Substitutions in an antibody Fv modelled against a TusE/DsrC/DsvC family sulfur relay protein

The binder covered a largely helical surface of the target, a TusE/DsrC/DsvC family sulfur relay protein from a Deltaproteobacteria bacterium. Acidic residues and lysines lay there beside a small hydrophobic patch and a short loop. All structures and outcomes described here were computed, and none was measured.

Target sequence: MPTVEYEGKSFNVDEDGFIDDFNNWNEDWMIYVKSTEGIEELTDEHKKVVEVLQAYYKKNGIAPMVRILSKVTGYKLKYIYELFPSGPGKGACKMAGLPKPTGCV

Starting Fv: VH: QVQLVESGGGVVQPGRSLRLSCAASGFTLSNYEMHWVRQAPGKGLEWVAVIRNREDSEYYTDSVKGRFTISRDNSKNTLYLQMNTLRAEDTAVYYCARGNPRTSSFSNYGMDVWGKGTTVTVSS VL: DIQMTQSPSSLSASVGDRVTITCRASQSVVKYLNWYQQKPGKAPKLLIYAAPLLNSGVPSRFSGSGSGTDFTLTISSLQPEDFATYYCQQTLIIPFTFGGGTKVEIK

The predicted pose of the binder on its target:
């Protein structure tokens, strides 16, 4: 099982670098993903997107499709890319500790 | 000081249009998410629409999608609600309300400033 | 859509009573929960935001608690001016739905 280490913290990840188990998610994971995304500062808007994604996943058991994420957050896809340079899947869902979303990248 | 004032309400027949205005004073309207909330006679509050801090970010409750358009004119510091194809169930007092500031700070505010409301009655 | 269920729908209480109003979300709204007070013929007034945070100028007898799906508004010692209808609202997911309201009547 691959692992990543960042600032003394260790996480098990899958072959795409997503956290292996959502239950192991914590704020240190957010800080790690922030560093790999090149995000200067995690804002409340970043946190809201993560919290919306986690709430969706807890209810539905899967990551949302891109158009659903845009609808429920109230952020246009373009703005989600401004917040998360790698986009809703590899950026936002990864930071939220969700599996890679179906039908988007 | 900080104030929102709605206008443009009235009595109209079903199928007609109305445009509501919400004039802001004491703050710059474009620095905030702005909302419309309505309340039918004797009923609770219903959220209608938001225009977010980005010009192309407008969202609506399902019952008004395709009929209502929220917009703003920053040069007039004024929010609008264009209501087309009005129905009897659109009868309500309409409030505009100020939401989250545009900044990337805390994004979990409530609607802290409300207008007095303007009444829309859709009746044959 | 997230349904917000308030209880009770109405209550009567005496000045000085402790009043508790509950709000339940059909799915987690984390802490994205606001409380409003509305007096007859007036616009709503924000009391509490982000679940427990007291809005500026609101008396300290008002408090909010909860997270996830279950939230509570408490008035520690009811005053005559607290006669009003109270609404909760979630602001996590569009549409930003309100609860059905709780009418507080003074005996």
């Amino acid at each position: 099982m691959p692992t990543v280490e960042y600032e003394g913290k260790s996480f098990n990840v899958d072959e795409d670098g997503f956290i292996d188990d959502f239950n192991n998610w914590n704020e240190d994971w957010m800080i790690y993903v922030k560093s790999t995304e090149g995000i200067e500062e995690l804002t409340d808007e970043h946190k809201k997107v993560v919290e919306v994604l986690q709430a969706y996943y807890k209810k539905n058991g899967i990551a949302p499709m891109v158009r659903i994420l845009s609808k429920v957050t109230g952020y246009k896809l373009k703005y989600i890319y401004e917040l998360f340079p790698s986009g809703p899947g590899k950026g936002a869902c990864k930071m939220a500790g969700l599996p890679k979303p179906t039908g988007c990248v | 000081q900080v104030q929102l004032v709605e206008s443009g309400g009235g009595v109209v027949q079903p199928g007609r249009s109305l445009r509501l205005s919400c004039a802001a004073s004491g703050f710059t309207l474009s620095n905030y998410e702005m909302h419309w909330v309505r309340q039918a006679p004797g009923k609770g509050l219903e959220w209608v629409a938001v225009i977010r801090n980005r010009e192309d970010s407008e969202y609506y409750t399902d019952s008004v999608k395709g009929r209502f358009t929220i917009s703003r004119d920053n040069s007039k510091n004024t929010l609008y609600l264009q209501m087309n194809t009005l129905r009897a169930e659109d009868t309500a007092v309409y409030y505009c309300a100020r939401g989250n500031p545009r900044t990337s700070s805390f994004s979990n505010y409530g609607m802290d400033v409300w207008g007095k409301g303007t009444t829309v009655t859709v009746s044959s | 859509d997230i349904q917000m269920t308030q209880s009770p729908s109405s209550l009567s209480a005496s000045v000085g009573d402790r009043v508790t109003i509950t709000c339940r979300a059909s799915q987690s709204v984390v802490k994205y929960l606001n409380w409003y007070q509305q007096k007859p013929g007036k616009a709503p007034k924000l009391l509490i935001y982000a679940a427990p945070l007291l809005n500026s100028g609101v008396p300290s007898r008002f408090s909010g608690s909860g997270s996830g799906t279950d939230f509570t508004l408490t008035i520690s010692s009811l005053q005559p001016e607290d006669f009003a209808t109270y609404y909760c609202q979630q602001t996590l997911i569009i549409p930003f739905t309100f609860g059905g309201g709780t009418k507080v009547e003074i005996k």

Numbering ran sequentially along each chain. Binder residues are marked heavy-chain or light-chain, and all others belong to the target. Each step was compared with the parent sequence, the best design up to that point.

Step 1. With light-chain S28→I and I94→G, the complex was predicted to be far looser than the parent's. Light-chain S28 (CDR-L1) had grazed A55, and light-chain I94 (CDR-L3) had formed a backbone-to-backbone hydrogen bond with V72. The variant could not be placed reliably. Glycine may have loosened that backbone, although the substitutions were not tested separately.

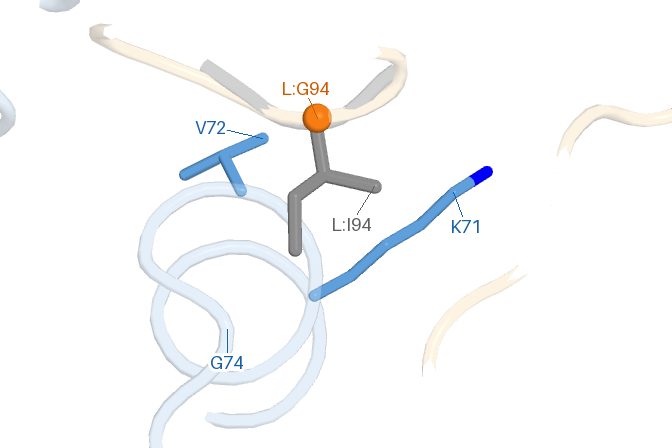
Light-chain I94→G, overlaid on the parent's pose near K71, V72 and G74, with the old side chain gray, the new one orange and target residues blue. Throughout, dashed lines are the polar contacts of just the one model drawn; some don't hold up in repeat predictions, and the text doesn't count them.

Step 2. Light-chain I93→F made little difference to predicted binding. In CDR-L3, isoleucine had rested against V72, whereas phenylalanine also reached V52 and A55. The ring fitted this hydrophobic patch, but the wider contact alone brought no evident gain.

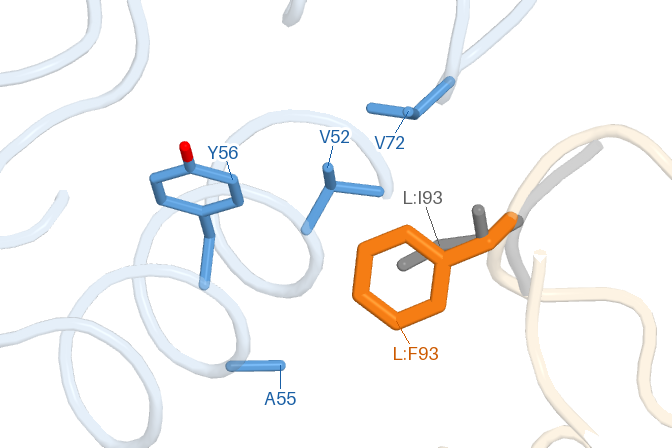
Light-chain I93→F beside V52, A55, Y56 and V72.

Step 3. Heavy-chain F106→W was predicted to destabilize binding. The CDR-H3 phenylalanine had lain against D44, and the tryptophan variant had no dependable pose. A larger ring may have been hard to accommodate beside this carboxylate.

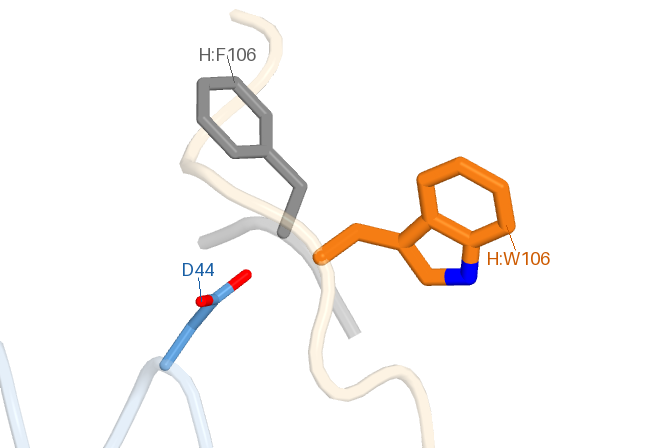
Heavy-chain F106→W beside D44.

Step 4. The variant carrying heavy-chain S104→Y and F106→L was a weaker predicted binder than the parent. In CDR-H3, the serine had made no lasting contact, while the phenylalanine had met D44. The new arrangement was uncertain, and neither substitution could be singled out.

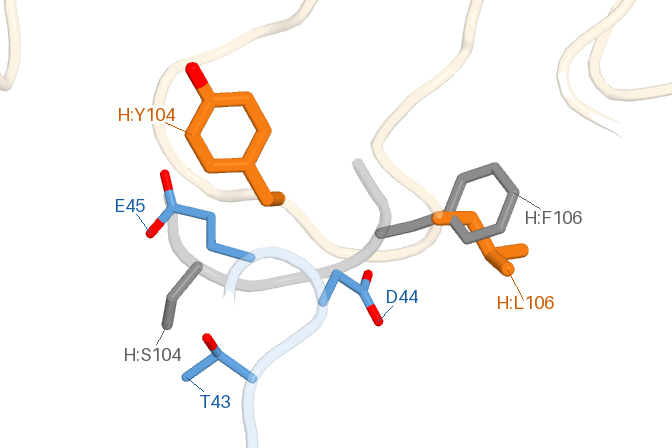
Heavy-chain S104→Y and F106→L near T43, D44 and E45.

Step 5. With heavy-chain S105→F, the modelled complex was looser. This CDR-H3 serine had only brushed D44, and the variant's position was unresolved. A bulky nonpolar ring was plausibly a poor neighbour for an acidic group that favors water or polar partners.

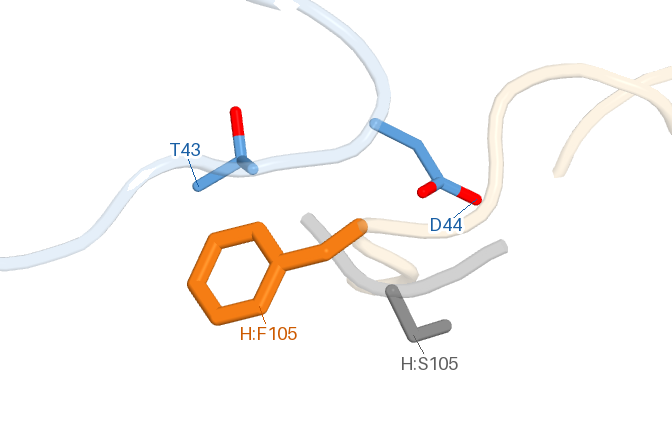
Heavy-chain S105→F near T43 and D44.

Step 6. Heavy-chain S104→R and F106→Y together amounted to a predicted loss. The serine had lacked a stable partner, and the phenylalanine had contacted D44. Although arginine could in principle pair with nearby acids, no reliable pose emerged to support that.

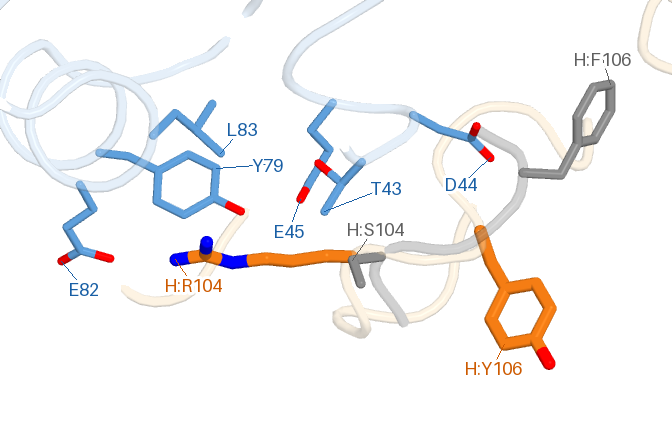
Heavy-chain S104→R and F106→Y near T43, D44, E45 and Y79.

Step 7. Heavy-chain S57→W and S105→Y were jointly predicted to be strongly destabilizing. The serines had lightly touched K76 from CDR-H2 and D44 from CDR-H3, respectively. The variant did not settle convincingly on the target, perhaps because one or both rings crowded the interface.

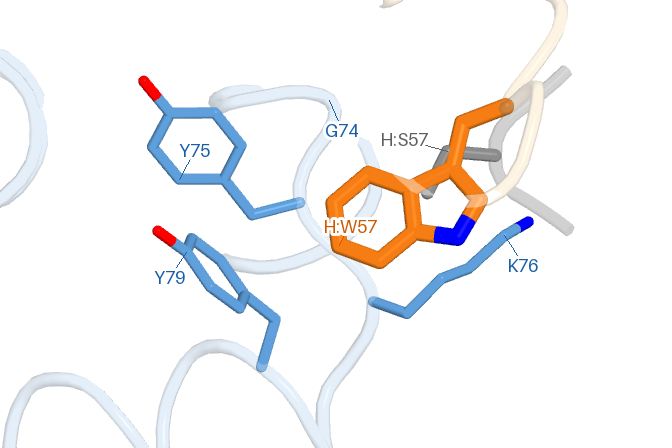
Heavy-chain S57→W near G74, Y75, K76 and Y79.

Step 8. The light-chain I93→F and I94→L variant was a stronger predicted binder and became the parent sequence. Phenylalanine again spanned V52, A55 and V72, while leucine kept the backbone hydrogen bond to V72 and added packing against it. Heavy-chain S107 lost a hydrogen bond to the D44 backbone. Since phenylalanine alone had been neutral, the gain probably required leucine, by itself or with its neighbour.

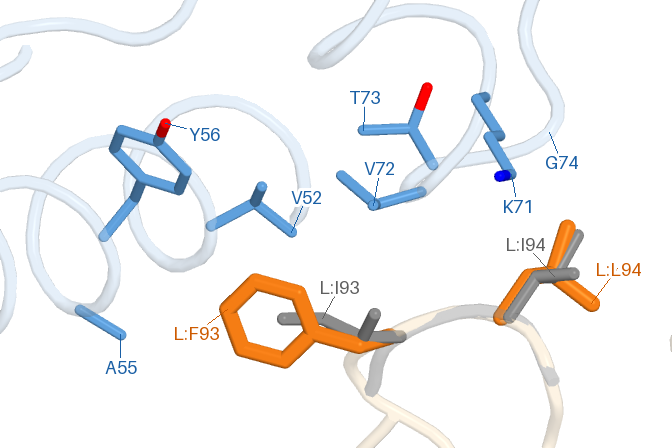
Light-chain I93→F and I94→L near V52, A55, Y56 and V72.

Step 9. With light-chain F96→Y, the complex was predicted to be tighter, and the substitution was carried forward. The CDR-L3 phenylalanine had made only slight contact with K48, whereas tyrosine formed a hydrogen bond with it. The added hydroxyl probably gave the lysine a polar partner while preserving the ring.

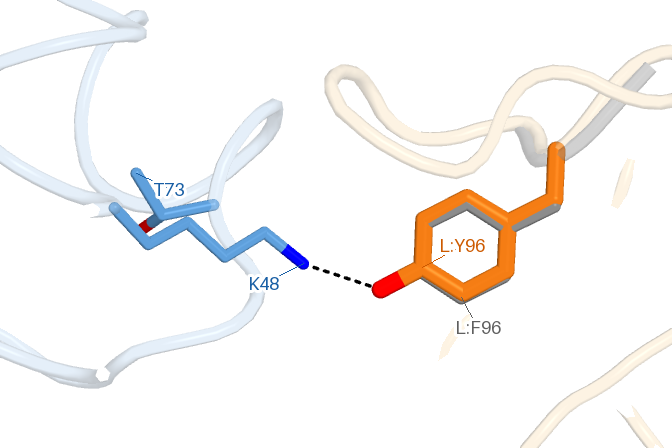
Light-chain F96→Y beside K48 and T73.

Step 10. Heavy-chain F106→S with light-chain Y32→R was a predicted gain, and both were retained. The CDR-L1 tyrosine had packed against K48 and E51 and hydrogen-bonded to E51. Arginine still lay along K48 but formed salt bridges with both D44 and E51. Serine gave up the phenylalanine's by then marginal contact with D44. Elsewhere, heavy-chain R52 gained a salt bridge with E45, while backbone hydrogen bonds from heavy-chain S107 to D44 and light-chain T91 to K48 disappeared. Charge pairing was a plausible cause, but neither substitution was isolated.

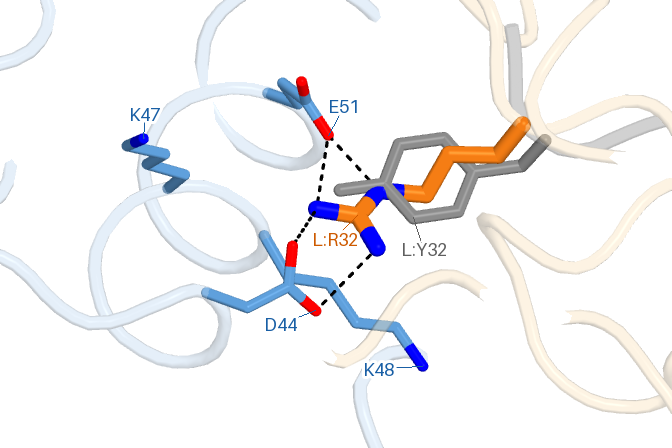
Light-chain Y32→R among D44, K47, K48 and E51.

Step 11. Heavy-chain R52→M was computed to stabilize binding and joined the parent sequence. The CDR-H2 arginine had paired with E45, hydrogen-bonded to the G74 backbone and packed against Y75. Methionine only packed against G74, and heavy-chain D56 lost a backbone hydrogen bond to K76. These contacts did not explain the gain, although a neutral side chain may have been easier to bury among the target's lysines.

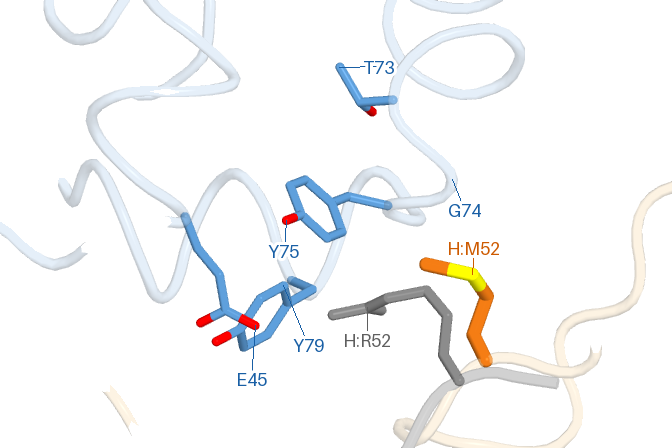
Heavy-chain R52→M near E45, T73, G74 and Y75.

Step 12. The heavy-chain N31→S variant resembled the parent in predicted binding and was set aside. Neither side chain at this CDR-H1 position engaged the target consistently, which probably explained the indifference.

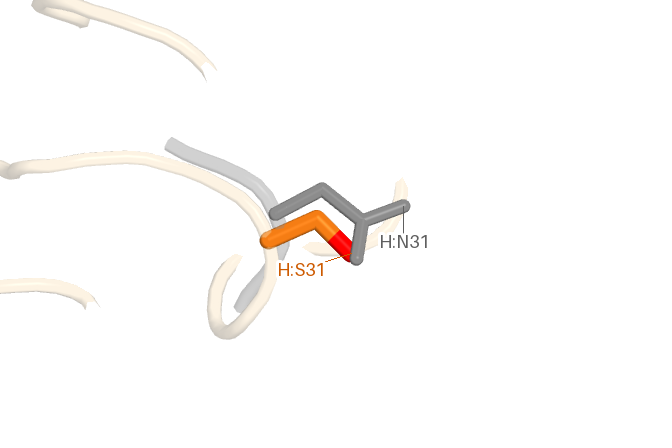
Heavy-chain N31→S, with no target residue near enough to be drawn.

Step 13. With heavy-chain Y59→L and S106→Q, the modelled complex was about as tight as before, and neither was kept. The CDR-H2 tyrosine had packed against K71 and G74, which leucine only skimmed. Glutamine just reached D44, where serine had had no regular contact, and heavy-chain S57 gained a hydrogen bond to the G74 backbone. Small gains and losses may have cancelled.

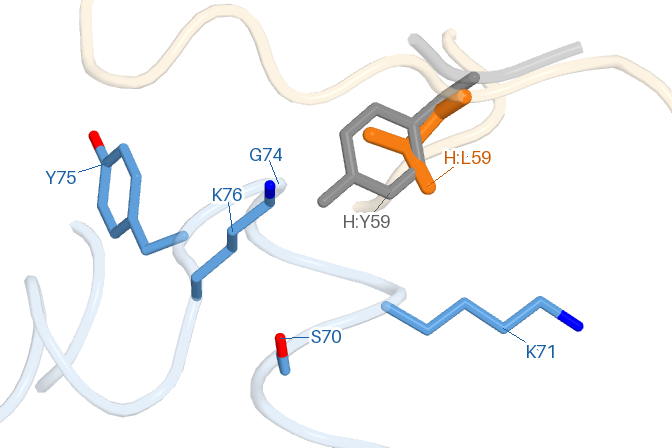
Heavy-chain Y59→L near S70, K71, G74 and K76.

Step 14. Light-chain S28→K and R32→Y produced a large predicted loss. Lysine replaced a faint contact with A55 and brought positive charge close to K58. Tyrosine regained its earlier contacts with K48 and E51, and the light-chain T91 backbone bond to K48 returned, but both salt bridges vanished. Repulsion and lost charge pairing could each have contributed.

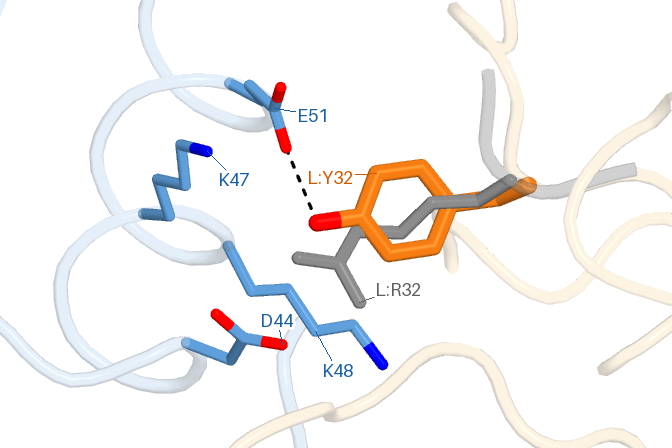
Light-chain R32→Y among D44, K47, K48 and E51.

Step 15. Heavy-chain S57→W with light-chain R32→D was predicted to be severely destabilizing. Serine had grazed G74 and K76, and arginine had bridged D44 and E51. No trustworthy pose was obtained. Aspartate would probably have repelled both acids, but the tryptophan, also present in step 7, may have shared responsibility.

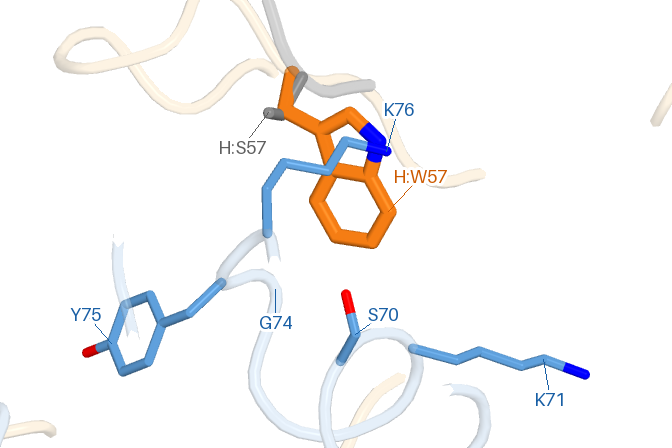
Heavy-chain S57→W, overlaid on the parent's pose near K71, G74, Y75 and K76.

Step 16. The light-chain S28→L variant matched the parent in predicted binding and was not adopted. Leucine packed against A55 and K58, where serine had scarcely reached A55. This position evidently had room for a larger uncharged residue, but the extra contact added little.

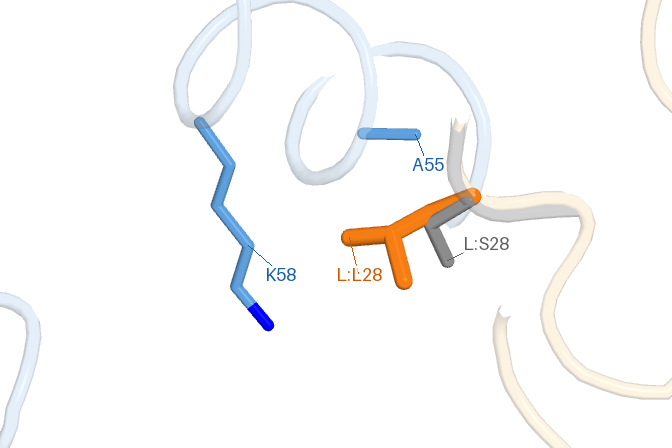
Light-chain S28→L beside A55 and K58.

The best design was that of step 11, carrying heavy-chain R52→M and F106→S and light-chain Y32→R, I93→F, I94→L and F96→Y. Its interface was modelled with confidence, and its predicted binding far exceeded that of the starting Fv.

Final Fv: VH: QVQLVESGGGVVQPGRSLRLSCAASGFTLSNYEMHWVRQAPGKGLEWVAVIMNREDSEYYTDSVKGRFTISRDNSKNTLYLQMNTLRAEDTAVYYCARGNPRTSSSSNYGMDVWGKGTTVTVSS VL: DIQMTQSPSSLSASVGDRVTITCRASQSVVKRLNWYQQKPGKAPKLLIYAAPLLNSGVPSRFSGSGSGTDFTLTISSLQPEDFATYYCQQTLFLPYTFGGGTKVEIK

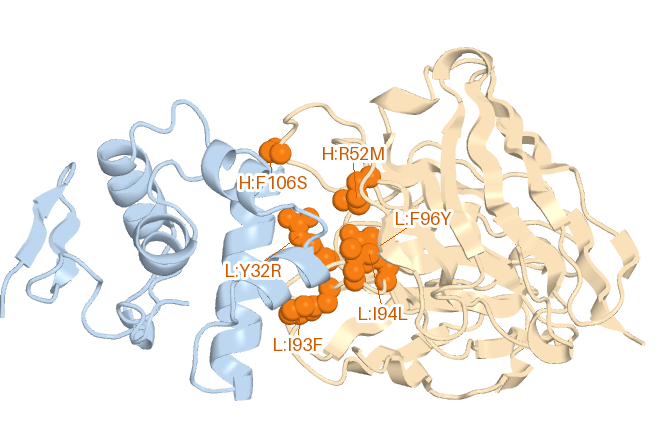
The whole final complex, with the target pale blue, the binder pale orange and side chains differing from the start as orange spheres.

Overall, the predictions favored an interface carried mainly by the light chain. They favored arginine at light-chain 32 between D44 and E51, a hydrogen-bonding tyrosine at light-chain 96 for K48, and hydrophobic side chains at light-chain 93 and 94 over V52, A55 and V72, with the backbone bond to V72 preserved. Neutral methionine was preferred to arginine at heavy-chain 52 beside G74. Heavy-chain R54, which paired with E45 and contacted Y79, and light-chain Q27, which hydrogen-bonded to K59, also supported the final interface but were never varied.

The predictions disfavored larger rings at heavy-chain 105 and 106 near D44. With less certainty, because these came in pairs, they also argued against bulky residues at heavy-chain 57 and 104, glycine at light-chain 94, positive charge at light-chain 28 near K58, and loss or reversal of the charge at light-chain 32.